# A nanobody interface with ArfA

The starting design was a 124-residue nanobody set against the peptidoglycan-binding protein ArfA of the Burkholderia cepacia complex. The target sequence used here may represent a single domain of that protein.

Target: MLSERADHTYSQVSVTGFTDSVGSDDYNLALSKRRAESVAAYLKAHGLKTDSLTVTGRGKADPVASNATPEGRATNRRVEISLTR

Starting binder: QVQLVESGGGLVQAGGSLRLSCAASRRAEIILTAAWFRQAPGKEREFVAKINFVDESTTYGDSVKGRFTISRDKGKNTVYLQMDSLKPEDTAVYYCAADPNFGYSVLTSAYGYWGQGTQVTVSS

Modelled complex:
Amino acid sequence: MLSERADHTYSQVSVTGFTDSVGSDDYNLALSKRRAESVAAYLKAHGLKTDSLTVTGRGKADPVASNATPEGRATNRRVEISLTR
Amino acid sequence: QVQLVESGGGLVQAGGSLRLSCAASRRAEIILTAAWFRQAPGKEREFVAKINFVDESTTYGDSVKGRFTISRDKGKNTVYLQMDSLKPEDTAVYYCAADPNFGYSVLTSAYGYWGQGTQVTVSS
Repeated sequence: MLSERADHTYSQVSVTGFTDSVGSDDYNLALSKRRAESVAAYLKAHGLKTDSLTVTGRGKADPVASNATPEGRATNRRVEISLTR
Repeated sequence: QVQLVESGGGLVQAGGSLRLSCAASRRAEIILTAAWFRQAPGKEREFVAKINFVDESTTYGDSVKGRFTISRDKGKNTVYLQMDSLKPEDTAVYYCAADPNFGYSVLTSAYGYWGQGTQVTVSS
């Protein structure tokens, strides 16, 4: 699925980490940032080229599914990639 | 845009095996997660398995654990589903899904790219 040598030149790339609601705010901010950094490092090692790279952790913010269910919590544990050419 | 094409479906007797393949076009942007879902007649689309490309972690639906294995070919933009010990209740259209985001979701809403599906029929 991932292109080995894709020509991925972008003007802006944002890598934003998120957690579910379990744990403290400070813990989740740090975890989400580390998660985002790991993904960003992977992308750079696999050919990502960009003029601007922003790596952020948002902790428990912006859930996209219910934190009341295990499936929803799993969905909230994510790293979102935003790309602008 | 990413285009996904499934193959390997067919008719098999209970207890048998099939291997599904999902190939992506070389026009793919960034893909960090791939999954298989299935839909039986009259039922909602059900999560089967997923693989994250960054850490190679895998997740399986409870009904297929121990029988199905998701994998990928690192050099060929291909994801596989090995289906062993097949049962009549595994009969469904199987869909490949993929997403640029890294995550652990088993929900259809978390996947932006989808294939057209391949039919798997398991006779008793």

Every structure and binding effect described here was computed rather than measured. Residues are numbered sequentially along each chain, not by an antibody convention, and all substitutions are in the binder.

In the binder's CDR1, I30 and L32 together covered a hydrophobic patch formed by target Y42 and L43, on a helix, and I81 and L83, on a strand. Binder E29 made a salt bridge with target R85. In CDR2, V54 touched target Y42 and F53 touched target L2, while the framework met target M1. CDR3 ran along the target strand, with binder N101 and F102 hydrogen-bonded to its backbone, and continued to a second helix bearing target E71, A74 and T75.

## The two helices and the strand

The predicted binding outlook for S105L was strongly negative. In CDR3, S105 had rested against target T75 and formed a hydrogen bond with it, whereas the leucine variant could not be placed reliably on the target. Leucine is larger and has no hydroxyl, so crowding and the lost bond are both plausible causes. The starting design remained the running best.

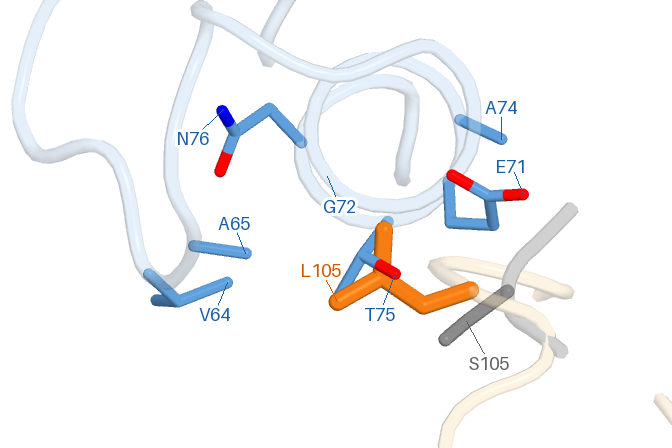
S105L laid onto the earlier design's pose near target E71, A74 and T75, with the old side chain in gray, the new one in orange and target residues in blue. Only one of the repeated predictions is pictured each time, with dashes for its possible hydrogen bonds; the text follows the consensus of the predictions, so the two can differ.

With V54L, the binder was predicted to hold the target more loosely. V54 in CDR2 had touched target Y42, and leucine extended that contact along the helix to S38 and V39. The added contacts do not explain the loss, though they show that covering more surface need not improve a design. Valine was retained.

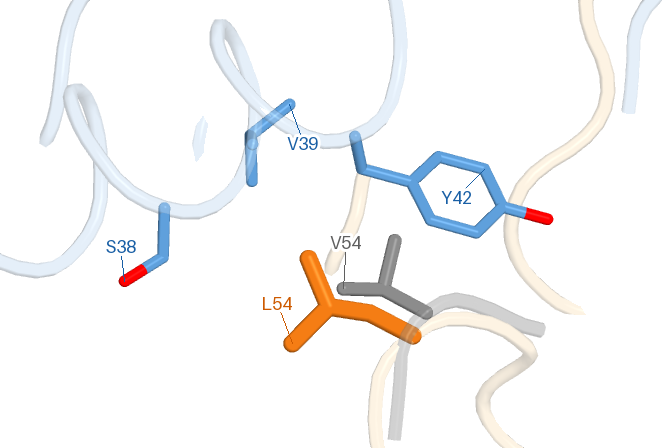
V54L beside target S38, V39 and Y42.

Consider L32Y, which greatly worsened predicted binding and was discarded. L32 in CDR1 had sat among target Y42, L43 and I81, spanning helix and strand. With tyrosine, no dependable bound arrangement emerged. A site that accommodated leucine may have had no room for a rigid ring tipped with a polar hydroxyl.

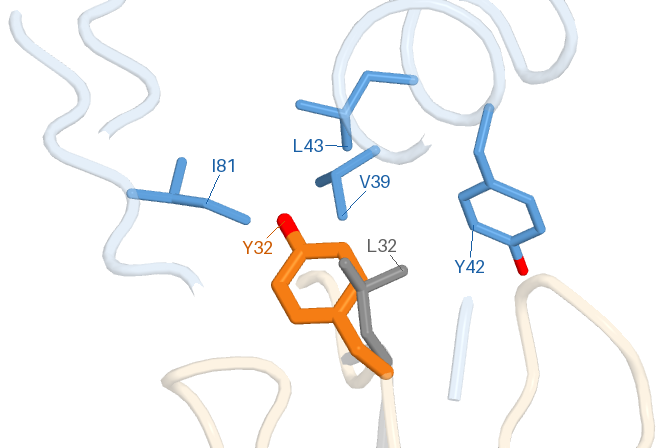
L32Y among target V39, Y42, L43 and I81.

Introduced into CDR3, N101V was a setback for predicted binding. Asparagine had lain against target E80 and hydrogen-bonded to the backbone of target I81. Valine touched target R78 instead, and binder L32 lost contact with target L43. A hydrocarbon side chain cannot replace an amide's hydrogen bond, which probably helped to position the loop. N101 stayed.

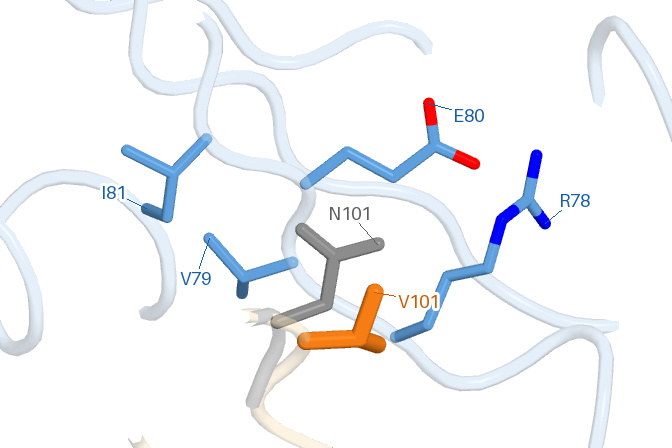
N101V along target R78, V79, E80 and I81.

As a variant of the running best, I31L+N101K was predicted to be a far weaker binder. I31 in CDR1 had only grazed target M1 and L2, while N101 had bonded to the target strand. The variant had no convincing placement and was dropped. Loss of the asparagine bond would fit the N101V result, but the two substitutions cannot be separated here.

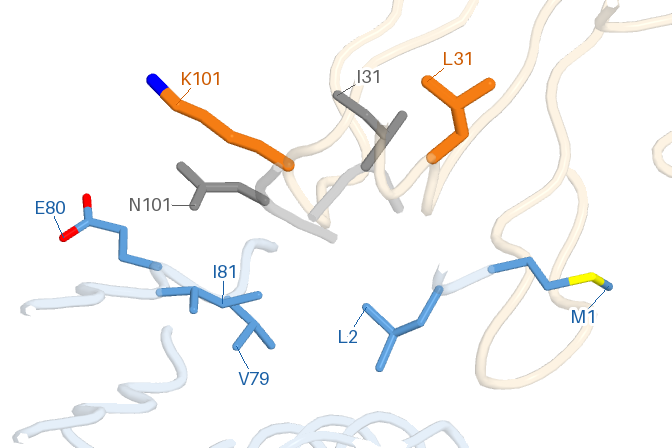
I31L+N101K with target M1, L2, V79, E80 and I81.

## The target loops around the site

Modeling suggested that, upon S109R, the binder gained affinity for the target. Serine at this CDR3 position had made no lasting contact, whereas arginine formed a hydrogen bond with the backbone of target V64, in a loop. Binder Y104 also gained a backbone hydrogen bond with target R77, and binder I30 reached target L2. The long arginine side chain probably bridged a gap that serine could not, steadying CDR3. This variant became the running best.

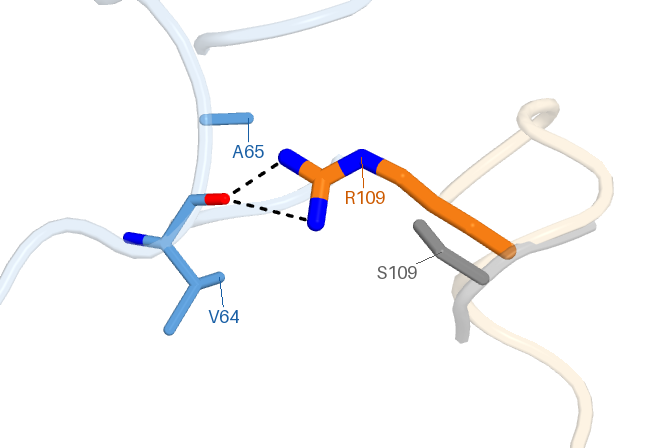
S109R beside target V64 and A65.

For A28Y+N101F, the computed outlook was much poorer, and neither substitution was kept. A28 in CDR1 had brushed target S3 and H8, and N101 had contacted target V79 and E80 while bonding to the backbone of target I81. The variant yielded no trustworthy complex. Removal of the amide was again a possible cause, although either new ring might also have been too bulky.

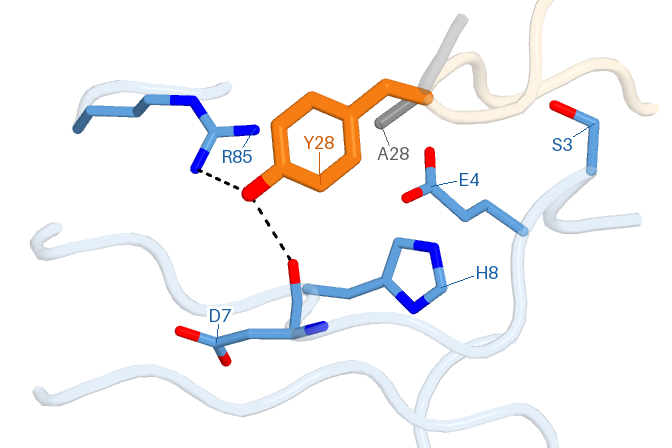
A28Y near target S3, E4, D7, H8 and R85.

Carrying A28T, the binder was expected to bind more loosely. In place of alanine's glancing contacts with target S3 and H8, threonine made a hydrogen bond through its backbone to target R85. That bond does not account for the decline. Alanine remained.

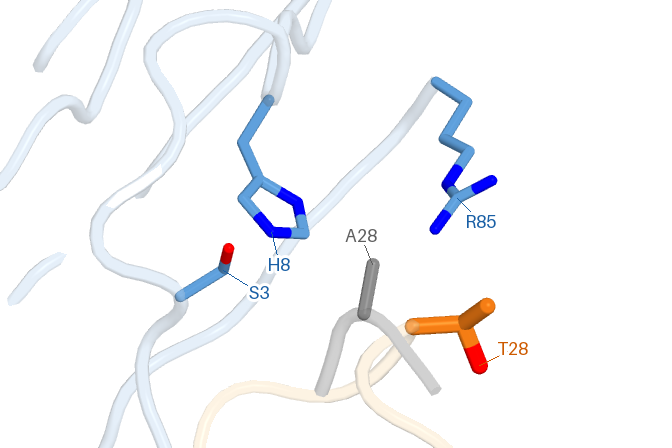
A28T with target S3, H8 and R85.

Consider next Y104D, which improved predicted binding. Tyrosine in CDR3 had leaned on target A74 and R77, sharing a backbone hydrogen bond with the latter. Aspartate preserved these interactions and added a salt bridge to target R77. The ring therefore seemed dispensable, and a negative charge appeared better suited to the neighboring arginine. Y104D joined S109R in the running best.

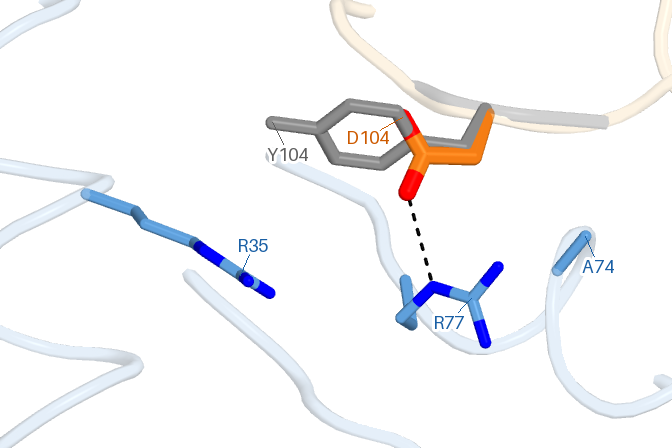
Y104D with target R35, A74 and R77.

Introduced into this updated binder, A28T was about neutral for predicted binding. Alanine had skimmed target S3 and R5, and threonine lay just as lightly against target E4 and R5. The same substitution had been unfavorable earlier, so its effect may depend on the rest of the binder. It was not carried forward.

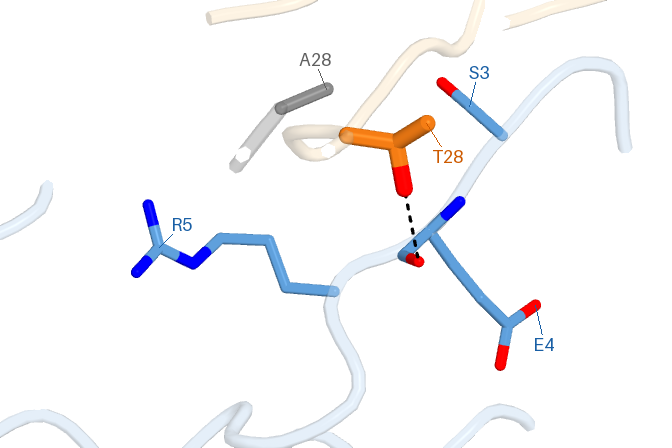
A28T near target S3, E4 and R5.

## The helix beside CDR3

The S105R variant was computed to be a much weaker binder than the running best. Serine's hydrogen bond and close fit with target T75 gave way to marginal contact with target T75 and R78, and binder D104 lost its packing against target R77. Together with S105L, this suggested that the site favors a small hydrogen-bonding residue over a large one, whether charged or hydrophobic. Serine was kept.

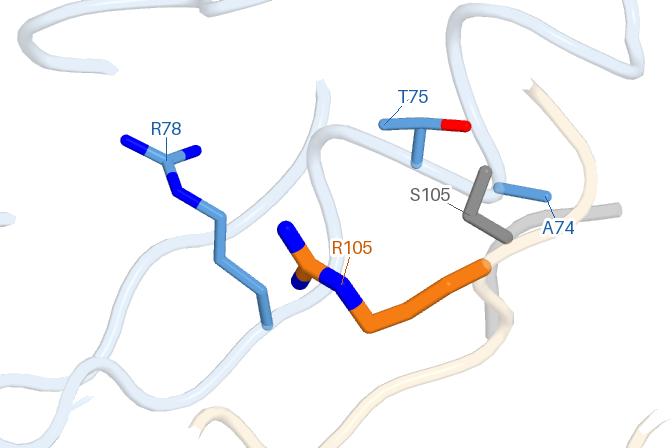
S105R beside target A74, T75 and R78.

Modeling indicated that the binder lost affinity upon L107R. Leucine had rested on target E71, and arginine kept that contact while adding a salt bridge. However, binder R109 lost its hydrogen bond to target V64. The new charge pair may have come at the expense of a more useful interaction, perhaps because the nearby binder arginines repelled each other. The running best was unchanged.

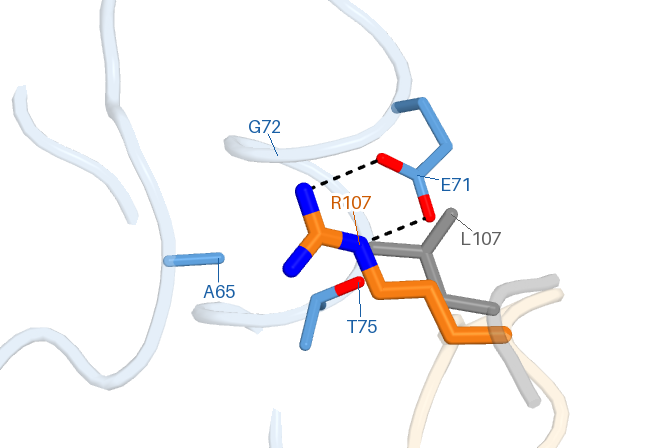
L107R with target A65, E71, G72 and T75.

## The amino terminus and the hydrophobic patch

The predicted outlook for I31F was essentially neutral. Isoleucine had made only faint contact with target M1, L2 and S3. Phenylalanine settled against target L2 and formed a backbone hydrogen bond with target S3, while framework L4 and C22 also met target L2. Binder I30 gained contact with target E4 but lost target L43, so gains and losses may have canceled. The substitution was not adopted.

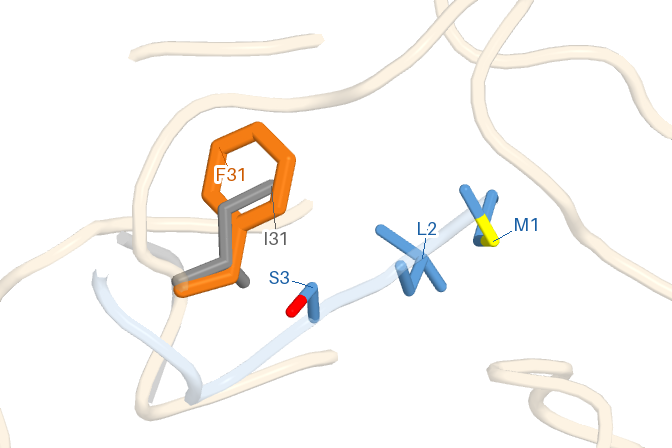
I31F beside target M1, L2 and S3.

With I31V, the binder was predicted to bind much like the running best, which stayed in place. Valine likewise contacted target L2 and paired its backbone with target S3, and binder I30 reached target E4 and Y10. Since a larger and a smaller hydrophobic residue fared alike, extra contacts with this possibly flexible end of the target seemed to be worth little.

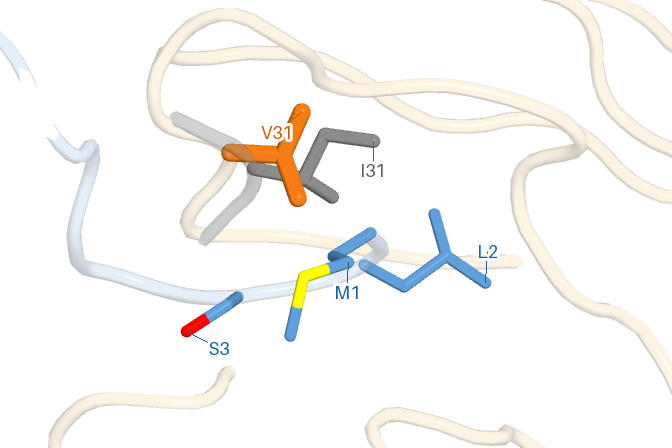
I31V beside target M1, L2 and S3.

Consider L32F+P100N, which sharply worsened predicted binding and was set aside. L32 had fitted among target Y42, L43 and I81, while P100 in CDR3 had scarcely reached target I81. No reliable binding geometry was found for the variant. A ring at position 32 may have crowded the patch, as suspected for L32Y, and removing proline may have loosened CDR3, but neither substitution was tested alone.

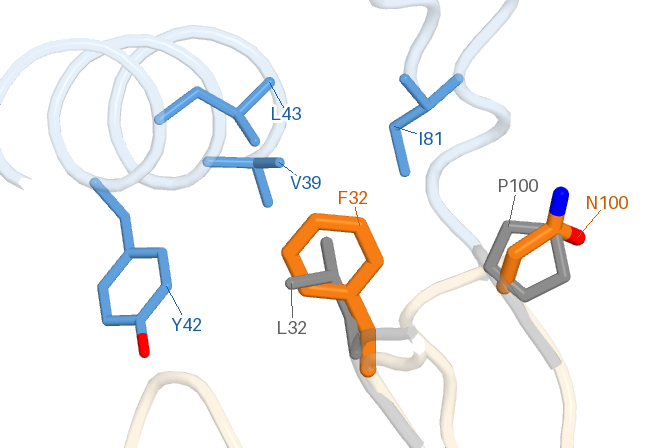
L32F+P100N with target V39, Y42, L43 and I81.

Introduced together, F53V+F102Q were an improvement for predicted binding. In CDR2, F53 had by now only grazed target L2 and Y42, whereas the smaller valine sat against target M1 and Y42. In CDR3, glutamine kept phenylalanine's contact with target V39 and its backbone hydrogen bond with target V79, but no longer packed against the latter. Binder N101 also lost contact with target V79, and binder L32 with target L43.

Valine may have fitted better beside the helix, and a bond between backbones does not require an aromatic side chain. The gain cannot be assigned to either substitution alone, and both entered the running best.

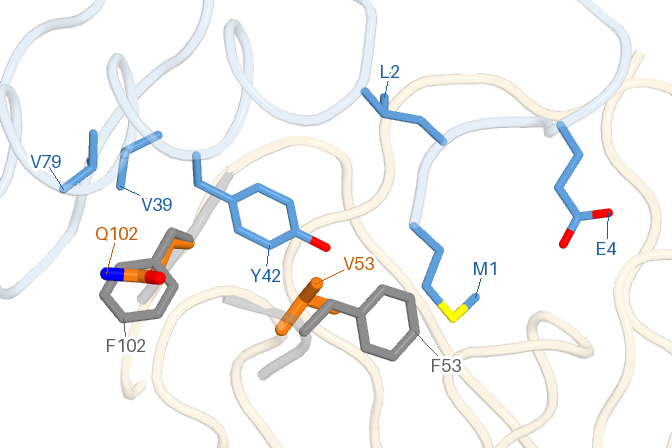
F53V+F102Q with target M1, L2, V39, Y42 and V79.

As a variant of that design, E29I was a far weaker binder in the prediction and was not retained. Glutamate in CDR1 no longer showed its initial salt bridge and only brushed target M1 and L2, yet the isoleucine variant could not be positioned with any certainty. Such sparse contacts do not explain so large a loss. A branched hydrophobic residue might have altered the shape or solvation of the loop.

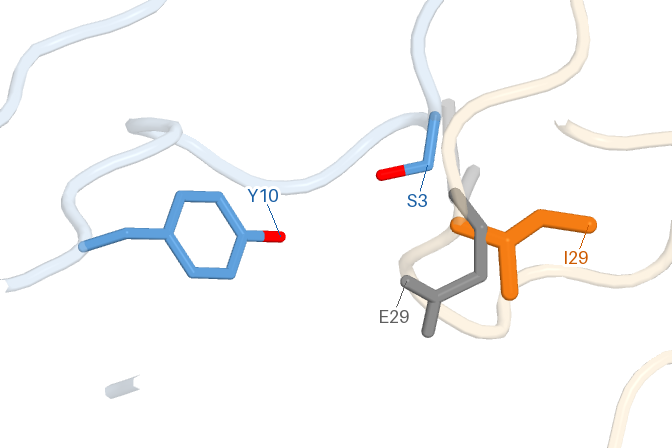
E29I near target S3 and Y10.

Modeling suggested that I30L cost the binder affinity. Isoleucine had nestled against target L2, L43 and L83, whereas leucine held no persistent contact. The two side chains are isomers, so the fit probably depended on where the chain branches rather than on hydrophobicity alone. Isoleucine stayed.

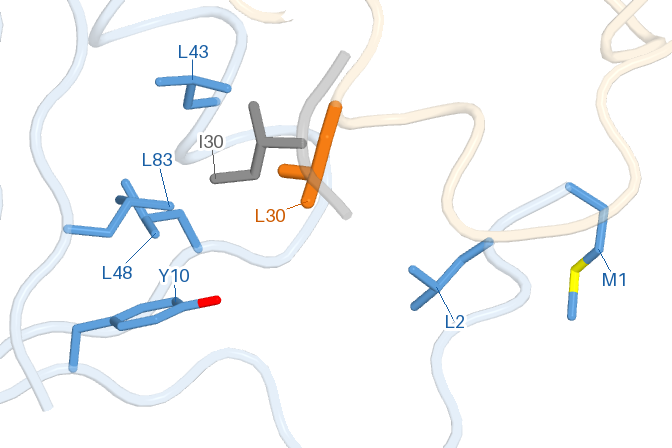
I30L with target L2, Y10, L43, L48 and L83.

The computed binding outlook for L32V+G103D was strongly negative, and the pair was rejected. L32 had contacted target Y42 and I81, and G103 in CDR3 had lain just within reach of target R77 and R78. The variant gave no well-defined complex. Valine may have been too short for the patch, or CDR3 may have needed glycine's backbone freedom; this variant cannot distinguish the two.

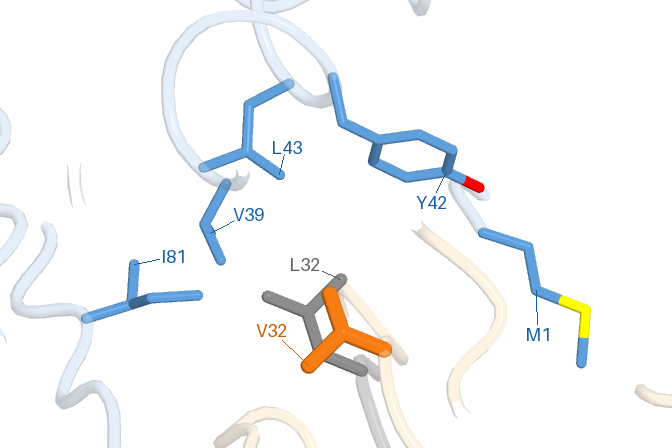
L32V among target M1, V39, Y42, L43 and I81.

## The interface as a whole

The best design overall carried F53V+F102Q+Y104D+S109R. It was predicted to bind far better than the starting design, and its interface was modeled with confidence.

Final binder: QVQLVESGGGLVQAGGSLRLSCAASRRAEIILTAAWFRQAPGKEREFVAKINVVDESTTYGDSVKGRFTISRDKGKNTVYLQMDSLKPEDTAVYYCAADPNQGDSVLTRAYGYWGQGTQVTVSS

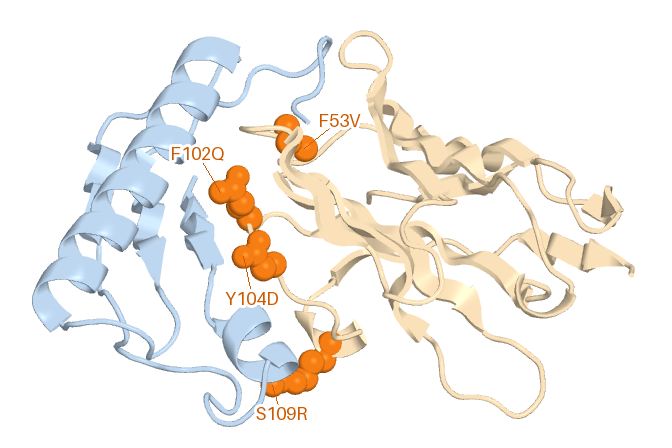
The whole final complex, with the target in pale blue, the binder in pale orange and side chains that differ from the start as orange spheres.

At the target's hydrophobic patch, the predictions favored aliphatic side chains of particular shapes: binder I30 against target L43 and L83, binder L32 against target Y42 and I81, and binder V54 against target V39 and Y42. Binder V53, also beside target Y42, was favored together with Q102.

Along CDR3, they favored well-placed polar groups. Binder N101 offered an amide to the backbone of target I81, and the backbone at position 102 paired with target V79. An acidic residue at 104 matched target R77, a small hydroxyl-bearing residue at 105 suited target T75, and a long hydrogen-bond donor at 109 reached the backbone of target V64.

The predictions disfavored bulk at binder position 105, leucine at 30 or 54, isoleucine at 29 and arginine at 107. Every variant that replaced binder L32 or N101 fared worse, although several carried a second substitution, and changes at 28 and 31 brought no gain. Added contacts alone were a poor guide: the favored variants made theirs while preserving the hydrogen bonds that CDR3 already formed with the target.